Scientist: The site on our target, a fungal thioredoxin peroxidase, has a distinctive phenylalanine at the end of a helix, beside the edge strand of a sheet. A 64-residue minibinder lies across both.

The target sequence: MSEATLTACGIPITYNASTEWANKKVVIFSLPGAFTPTCSASHLPGYIAKLPALREKGVDVVATIAYNDPFVMSAWGKANGIHNEDILFLSDSDLAFSKLFGWTAGERTGRYALIIDNGKIVYAEKEPGREVTVSGAEAVLSKL

The starting binder: SKFDKEEVVKRAREFAKEQRYKLREEEKGGAVEIEIIDKNGRPILLVEIDKNGDLYLFSNLKIN

A model of the two together, with the target as the first chain:
Amino acid sequence: MSEATLTACGIPITYNASTEWANKKVVIFSLPGAFTPTCSASHLPGYIAKLPALREKGVDVVATIAYNDPFVMSAWGKANGIHNEDILFLSDSDLAFSKLFGWTAGERTGRYALIIDNGKIVYAEKEPGREVTVSGAEAVLSKL
Amino acid sequence: SKFDKEEVVKRAREFAKEQRYKLREEEKGGAVEIEIIDKNGRPILLVEIDKNGDLYLFSNLKIN
Repeated sequence: MSEATLTACGIPITYNASTEWANKKVVIFSLPGAFTPTCSASHLPGYIAKLPALREKGVDVVATIAYNDPFVMSAWGKANGIHNEDILFLSDSDLAFSKLFGWTAGERTGRYALIIDNGKIVYAEKEPGREVTVSGAEAVLSKL
Repeated sequence: SKFDKEEVVKRAREFAKEQRYKLREEEKGGAVEIEIIDKNGRPILLVEIDKNGDLYLFSNLKIN
């Protein structure tokens, strides 16, 4: 799984999904890049605003993934006021995760969302265009 | 969109080849388990696609 946003400077850590997300409901949203217009103005803010509703539906982990390195992802989380694990900011810089789904945008991560229940992917939708629709917090909430 | 087992396996093989990572495939009862191991011997991806086409994430994923 993606690198956690709590990385020490210059040392990425590996997030072990098999142990960290066992018996948990996880929402992952991927976007083309930290600090970019739609991601910063719409996609991430939507999940921040809906975090209480996601928790009420039993979501234990909310994570975002982008192609950026772990340092940029960590900084982006802090810039948005997330200094804890309310939302994890994960790096998919070699696109291992996104390429598995075939959901890249050139050399960047694509815009998509997953719901993972005890390791099983139970929702997986990629945006057909540049807008936040099927990958947004509202769409995900409607499937919980 | 649902994931196709053959396409997922194909993408995993292509990624491992591009990165010069090791890839292990194991098929059991219609399910395929895929493990990608980086140049330092560390598992960075472990997934299973079962006979029904459901995909499971089971292991460490290093994303840089």

Colleague: Every structure and outcome here is a computed prediction, untested by experiment. Each round makes one substitution in the parent, the best design so far.

Scientist: Binder L55, on its fourth strand, rests against target F101 and I121 and pairs backbones with I121. Is L55M a gain or a loss for binding?

Colleague: A predicted gain, so M55 is carried forward. The pose shifts, but methionine keeps the same contacts, which leaves the improvement unexplained. Perhaps its flexible, unbranched chain fits this hydrophobic patch more easily.

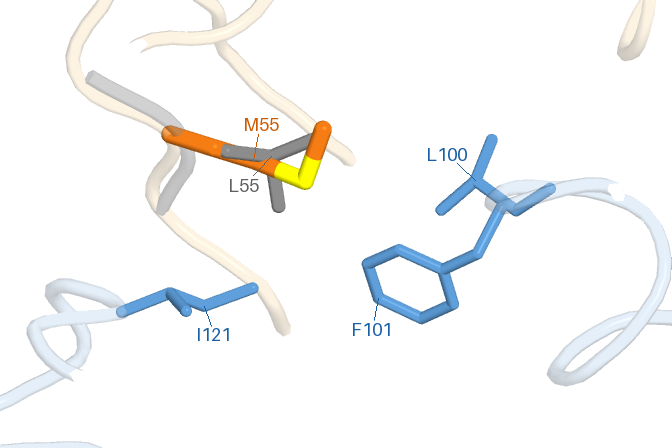
L55M beside target L100, F101 and I121, with the old side chain gray, the new one orange and target residues blue. These views use one predicted model apiece and draw its polar contacts as dashes; the text counts only contacts that most of the models share.

Scientist: R11, on the binder's first helix, lies against target K99, F101 and G102. Does R11M improve on the parent?

Colleague: No, predicted binding declines sharply. The binder moves, and methionine touches only target L100. It has much of arginine's length but lacks the charged tip, which probably suits the exposed backbone carbonyls where the target helix ends.

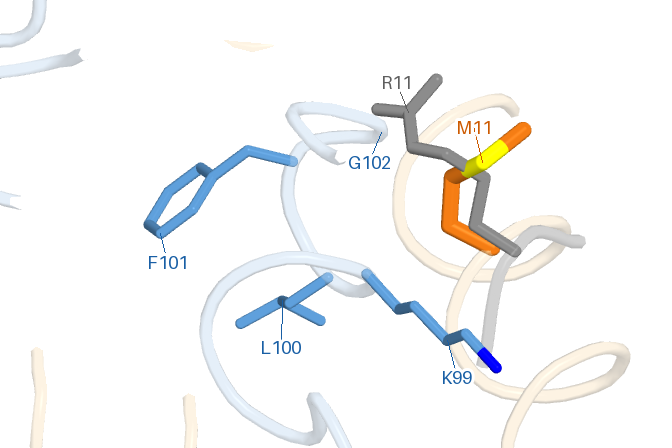
R11M with target K99, L100, F101 and G102.

Scientist: F15, on the same binder helix, contacts target D94, A96 and K99. Is F15V worth synthesizing for tighter binding?

Colleague: Likely yes; it is predicted to bind better, and V15 joins M55 in the parent. Valine keeps A96 and K99, while the pose adjusts and binder Q19 and Y21 reach D94. Removing the bulky ring seems to let these polar neighbors approach.

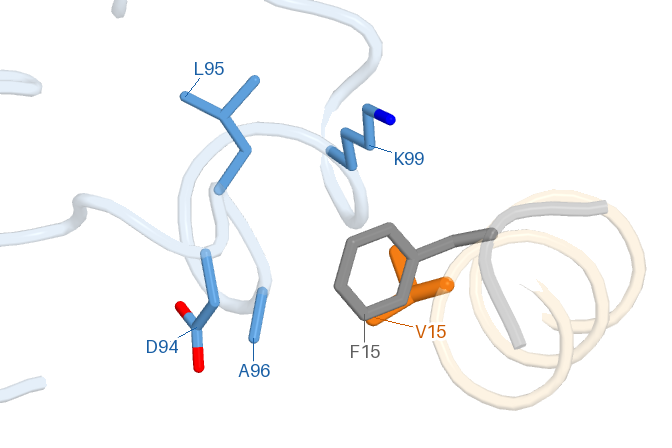
F15V with target D94, L95, A96 and K99.

Scientist: Binder Q19 now sits against target D94 and hydrogen bonds to its backbone. In what direction would Q19I move binding?

Colleague: Steeply downward, by prediction. The variant has no reliable pose, so its contacts can't be read. Isoleucine's side chain cannot hydrogen bond, and it plausibly makes a poor neighbor for a charged loop residue.

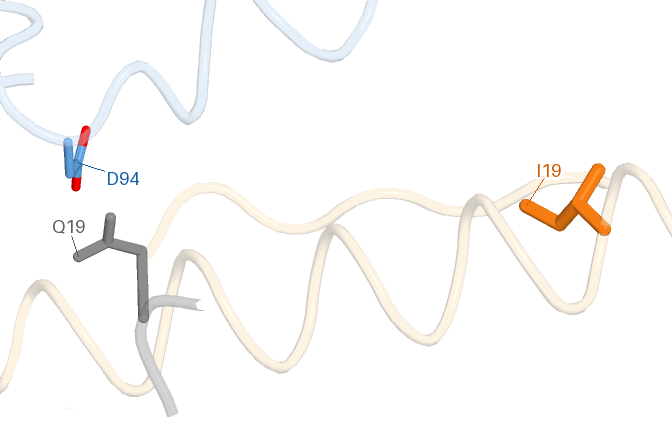
Q19I near target D94, with the variant laid onto the parent's pose.

Scientist: D54, on the binder's fourth strand, forms a salt bridge with target K120. Is D54L a gain or a loss?

Colleague: A large loss, as modelled. Leucine still touches K120 but cannot pair with its charge. The binder shifts, finding some hydrophobic contacts elsewhere while L57 loses its backbone hydrogen bond to target S18. The salt bridge may help hold this strand in place.

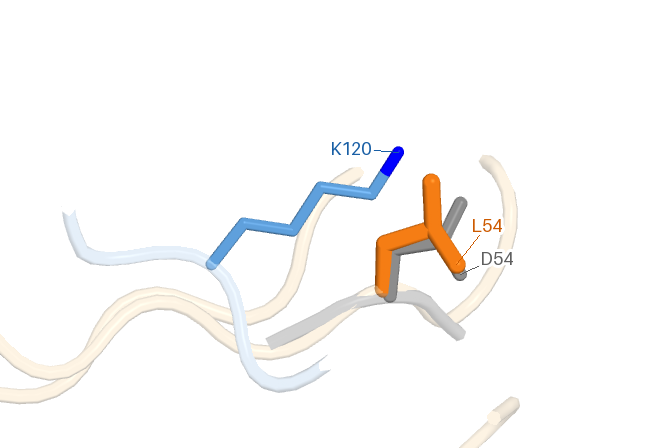
D54L beside target K120.

Scientist: I44, on the binder's third strand, only grazes target T14 through A17. Does I44A improve on the parent?

Colleague: No, modelled binding declines. Alanine has no consistent contact with the target, and the pose shifts. So light a touch hardly explains the result; isoleucine, a good strand former, may support the binder's own sheet.

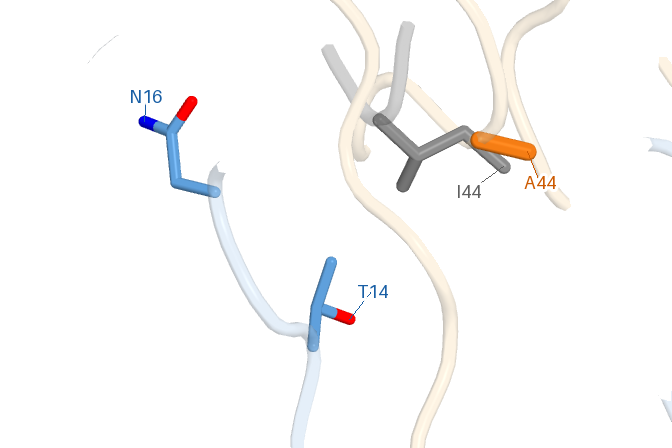
I44A near target T14 and N16.

Scientist: In the current parent, binder R11 spans target K99 through G102 and hydrogen bonds to the L100 backbone. Is R11L worth synthesizing?

Colleague: No, it is expected to bind far worse. Like methionine, leucine touches only L100. Hydrophobic contact there apparently cannot replace arginine's reach and hydrogen bonding.

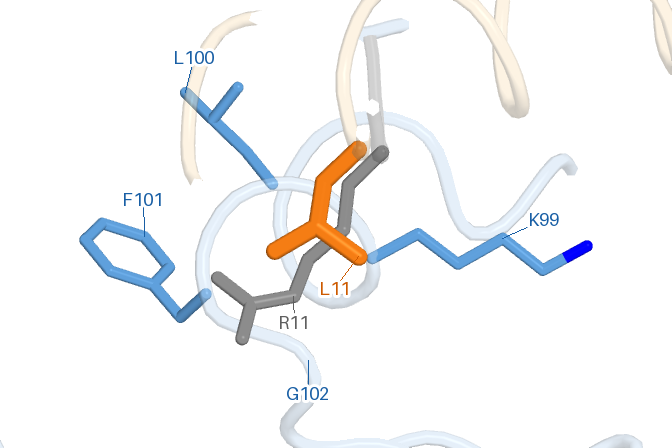
R11L with target K99, L100, F101 and G102.

Scientist: Binder Y56, on the fourth strand, lies against target K120. Which way would Y56L move binding?

Colleague: Well downward, in the prediction. Leucine touches target I11, G119 and K120, but the binder moves, losing the hydrogen bonds from its R11 to target L100 and its L57 to target S18. A flat ring along the lysine may seat the strand better. Touching more residues need not mean a better fit.

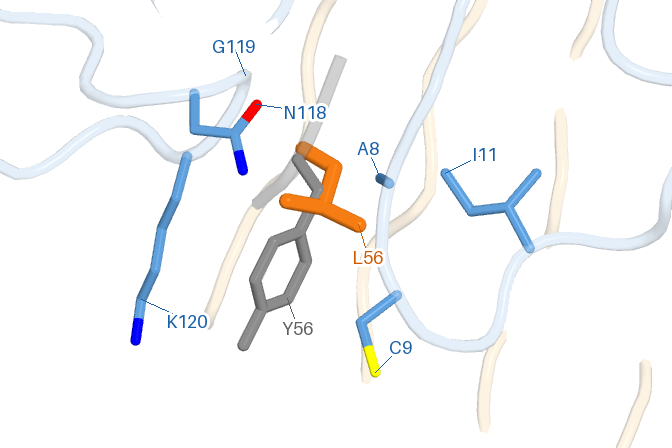
Y56L with target A8, C9, I11, N118, G119 and K120.

Scientist: Y21, in a binder loop, leans on target D94 and hydrogen bonds to it. Is Y21F a gain or a loss?

Colleague: A computed loss. The ring still meets D94, but the hydrogen bond is gone. Since only the hydroxyl is removed, that bond is the likely difference.

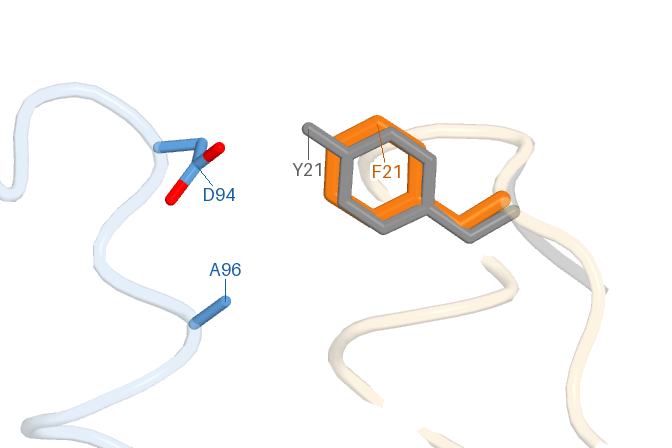
Y21F near target D94 and A96.

Scientist: E18, on the binder's first helix, makes a salt bridge with target K99. Is E18R predicted to bind better than the parent?

Colleague: No, predicted binding falls. Arginine finds a new salt bridge with target E107, but puts positive charge near K99. The pose shifts, and binder Q19 loses its hydrogen bond to target D94. The new pairing apparently doesn't cover those costs.

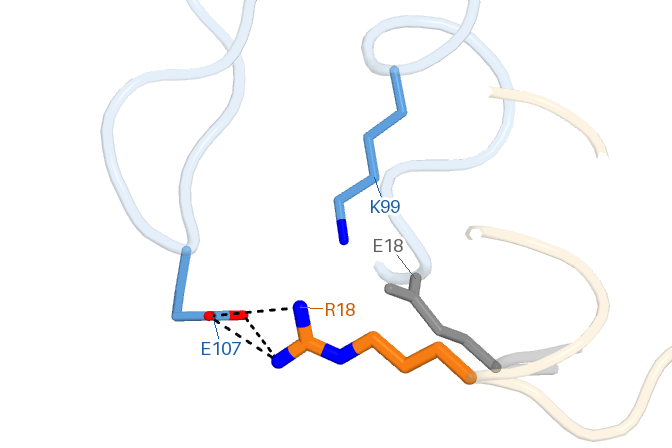
E18R with target K99 and E107.

Scientist: Binder V15 rests on target A96 and K99. Is V15A worth making?

Colleague: No, it is predicted to bind worse. Alanine keeps only K99, the binder shifts, and its L57 loses the hydrogen bond to target S18. With phenylalanine also behind valine, the position seems to favor a middling size, enough to reach A96 without crowding.

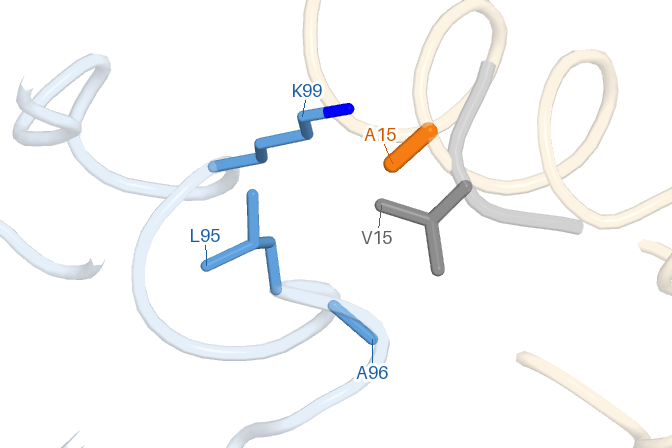
V15A with target L95, A96 and K99.

Scientist: Back at binder R11, with its contacts from target K99 to G102 and its bond to the L100 backbone, where would R11Q take binding?

Colleague: Downward, as modelled. Glutamine touches only K99, and binder Q19 loses its hydrogen bond to target D94. Glutamine can donate hydrogen bonds, which may explain why it suffers less than methionine or leucine, but it is shorter than arginine and uncharged.

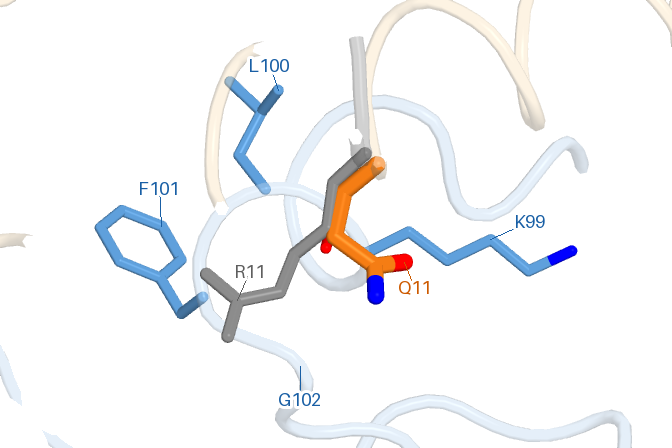
R11Q with target K99, L100, F101 and G102.

Scientist: F3, in the binder's opening loop, nestles against target F101 and I121. Is F3Y a gain or a loss?

Colleague: A heavy loss, by prediction. The binder adopts a different pose, with tyrosine touching F101 but not I121. The added hydroxyl presumably finds little room, or no polar partner, in this hydrophobic spot.

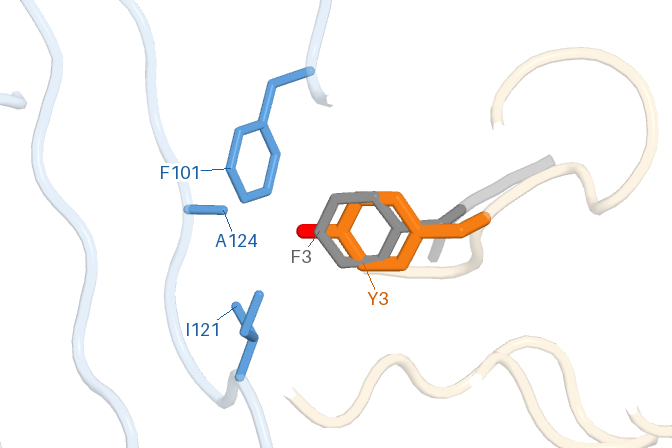
F3Y with target F101, I121 and A124.

Scientist: Binder L57, just past the fourth strand, contacts target A17, S18, W21 and I116, with backbone hydrogen bonds to S18 and G119. Does L57I improve on the parent?

Colleague: No, computed binding declines. In a shifted pose, isoleucine keeps the G119 bond, loses the S18 one and settles against target F97 and I121 instead. The two side chains are equal in size, so branching next to the backbone is the likely problem.

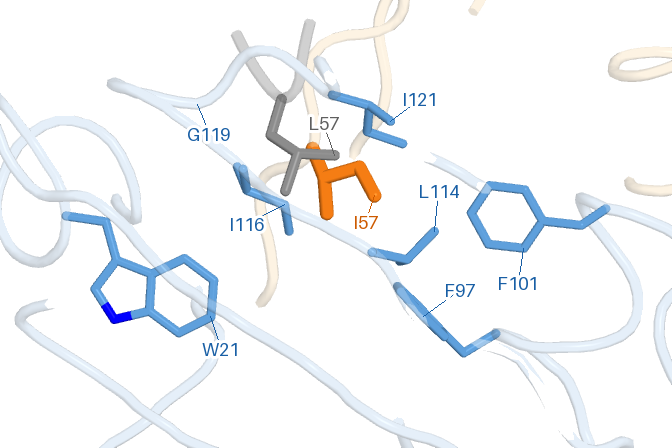
L57I with target W21, F97, F101, L114, I116, G119 and I121.

Scientist: Binder Y21, again, has both a contact and a hydrogen bond with target D94. Is Y21Q worth synthesizing?

Colleague: No, it is predicted to bind far worse, and no dependable pose emerges. Phenylalanine costs less, which suggests that the ring matters as well as the hydroxyl, and that a flexible polar group cannot stand in for them.

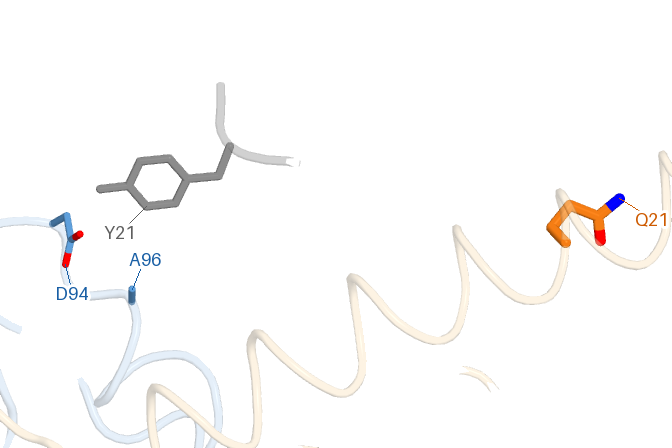
Y21Q near target D94 and A96, with the variant laid onto the parent's pose.

Scientist: Binder M55 sits on target F101 and I121 and pairs backbones with I121. In what direction would M55F move binding?

Colleague: Sharply downward, by prediction. Phenylalanine keeps those contacts, but the pose shifts. Binder F3 leaves target I121 for W103 and A124, and binder S1 and R11 lose their hydrogen bonds to the target backbone. The rigid ring probably crowds a patch it shares with F3.

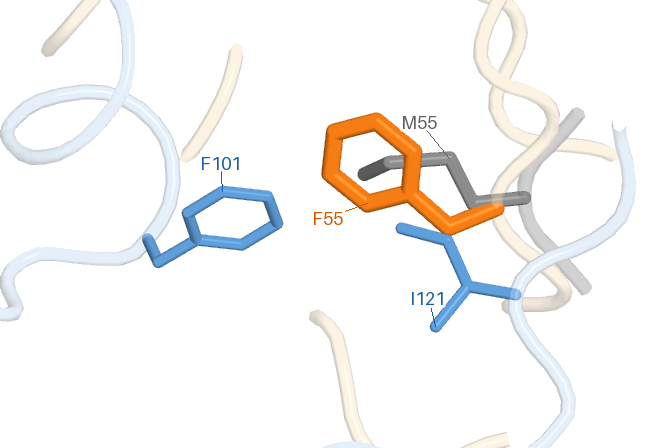
M55F beside target F101 and I121.

Scientist: Consider R11E, replacing the binder arginine that covers target K99 to G102 and bonds to the L100 backbone. Gain or loss?

Colleague: A large predicted loss. Glutamate touches only K99, without forming a salt bridge, and binder L57 loses its hydrogen bond to target S18. A carboxylate cannot donate to a backbone carbonyl and is probably unwelcome at the partly negative end of a helix.

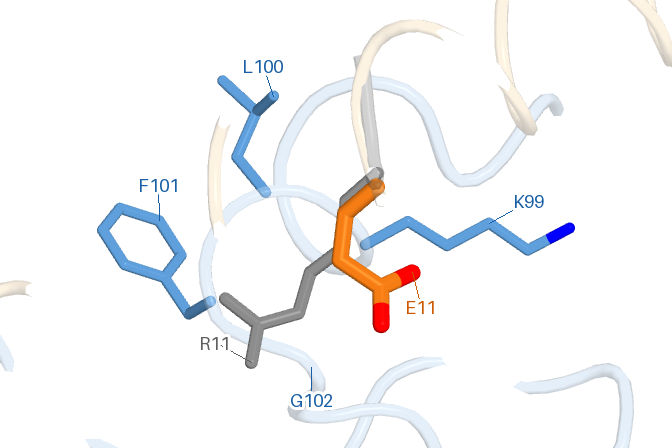
R11E with target K99, L100, F101 and G102.

Scientist: Binder D54 has its salt bridge to target K120. Does D54E improve on the parent?

Colleague: No, modelled binding declines, though less than with leucine. Glutamate touches K120 without making the bridge, and binder S1 loses its hydrogen bond to target A124. The charge is unchanged, so the extra carbon likely misplaces it.

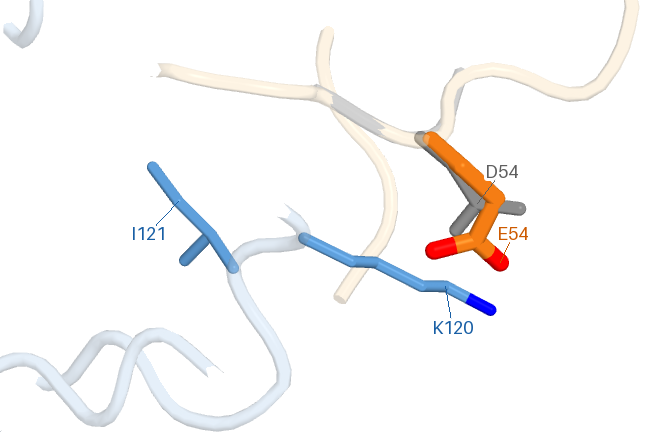
D54E with target K120 and I121.

Scientist: Binder Y56 also rests on target K120. Is Y56D worth making?

Colleague: No, it is expected to bind much worse. Despite the lysine's opposite charge, aspartate only brushes G119 and K120. The pose shifts, binder L57 loses its bond to target S18, and binder F58 leaves target G119. As with leucine, the missing ring seems the likeliest cause.

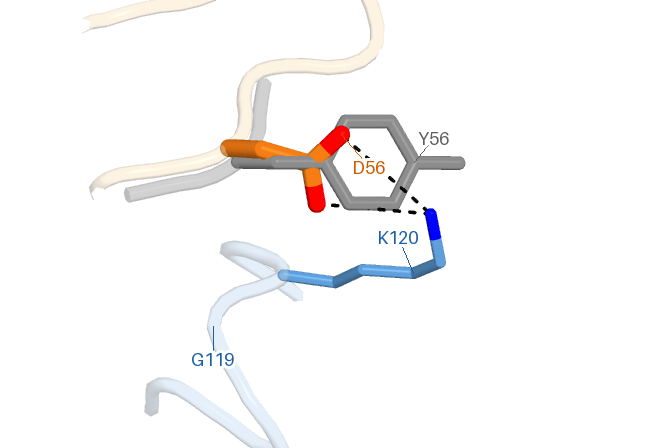
Y56D near target G119 and K120.

Scientist: Which design comes out best overall?

Colleague: The one carrying L55M and F15V. It is predicted to bind far better than the start, with a confidently modelled interface.

Its sequence: SKFDKEEVVKRAREVAKEQRYKLREEEKGGAVEIEIIDKNGRPILLVEIDKNGDMYLFSNLKIN

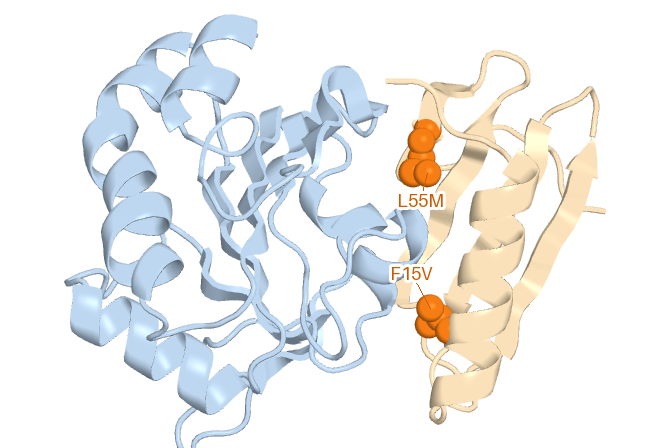
The final complex, with the target pale blue, the binder pale orange and the side chains that differ from the start as orange spheres.

Scientist: So what does this target want from a binder?

Colleague: The predictions favor a closely fitted hydrophobic center. Target F101 and I121 suit phenylalanine at binder position 3 and flexible methionine at 55, while target W21 and I116 suit leucine at 57. The backbones of binder 55 and 57 pair with target I121 and G119. Beside them, target K120 favors a short acid at binder 54 and tyrosine at 56.

Along the target helix, the predictions favor arginine at binder 11 for the L100 backbone, compact valine at 15 against A96, and glutamate at 18 opposite K99. Target D94 suits glutamine at binder 19 and tyrosine at 21, both donating hydrogen bonds.

They argue against a hydroxyl on the ring at binder 3, a ring at 15 or 55, alanine at 15 or 44, and positive charge facing target K99. Polar contacts are best kept polar, and even close relatives, such as glutamate at binder 54 or isoleucine at 57, are predicted to weaken binding.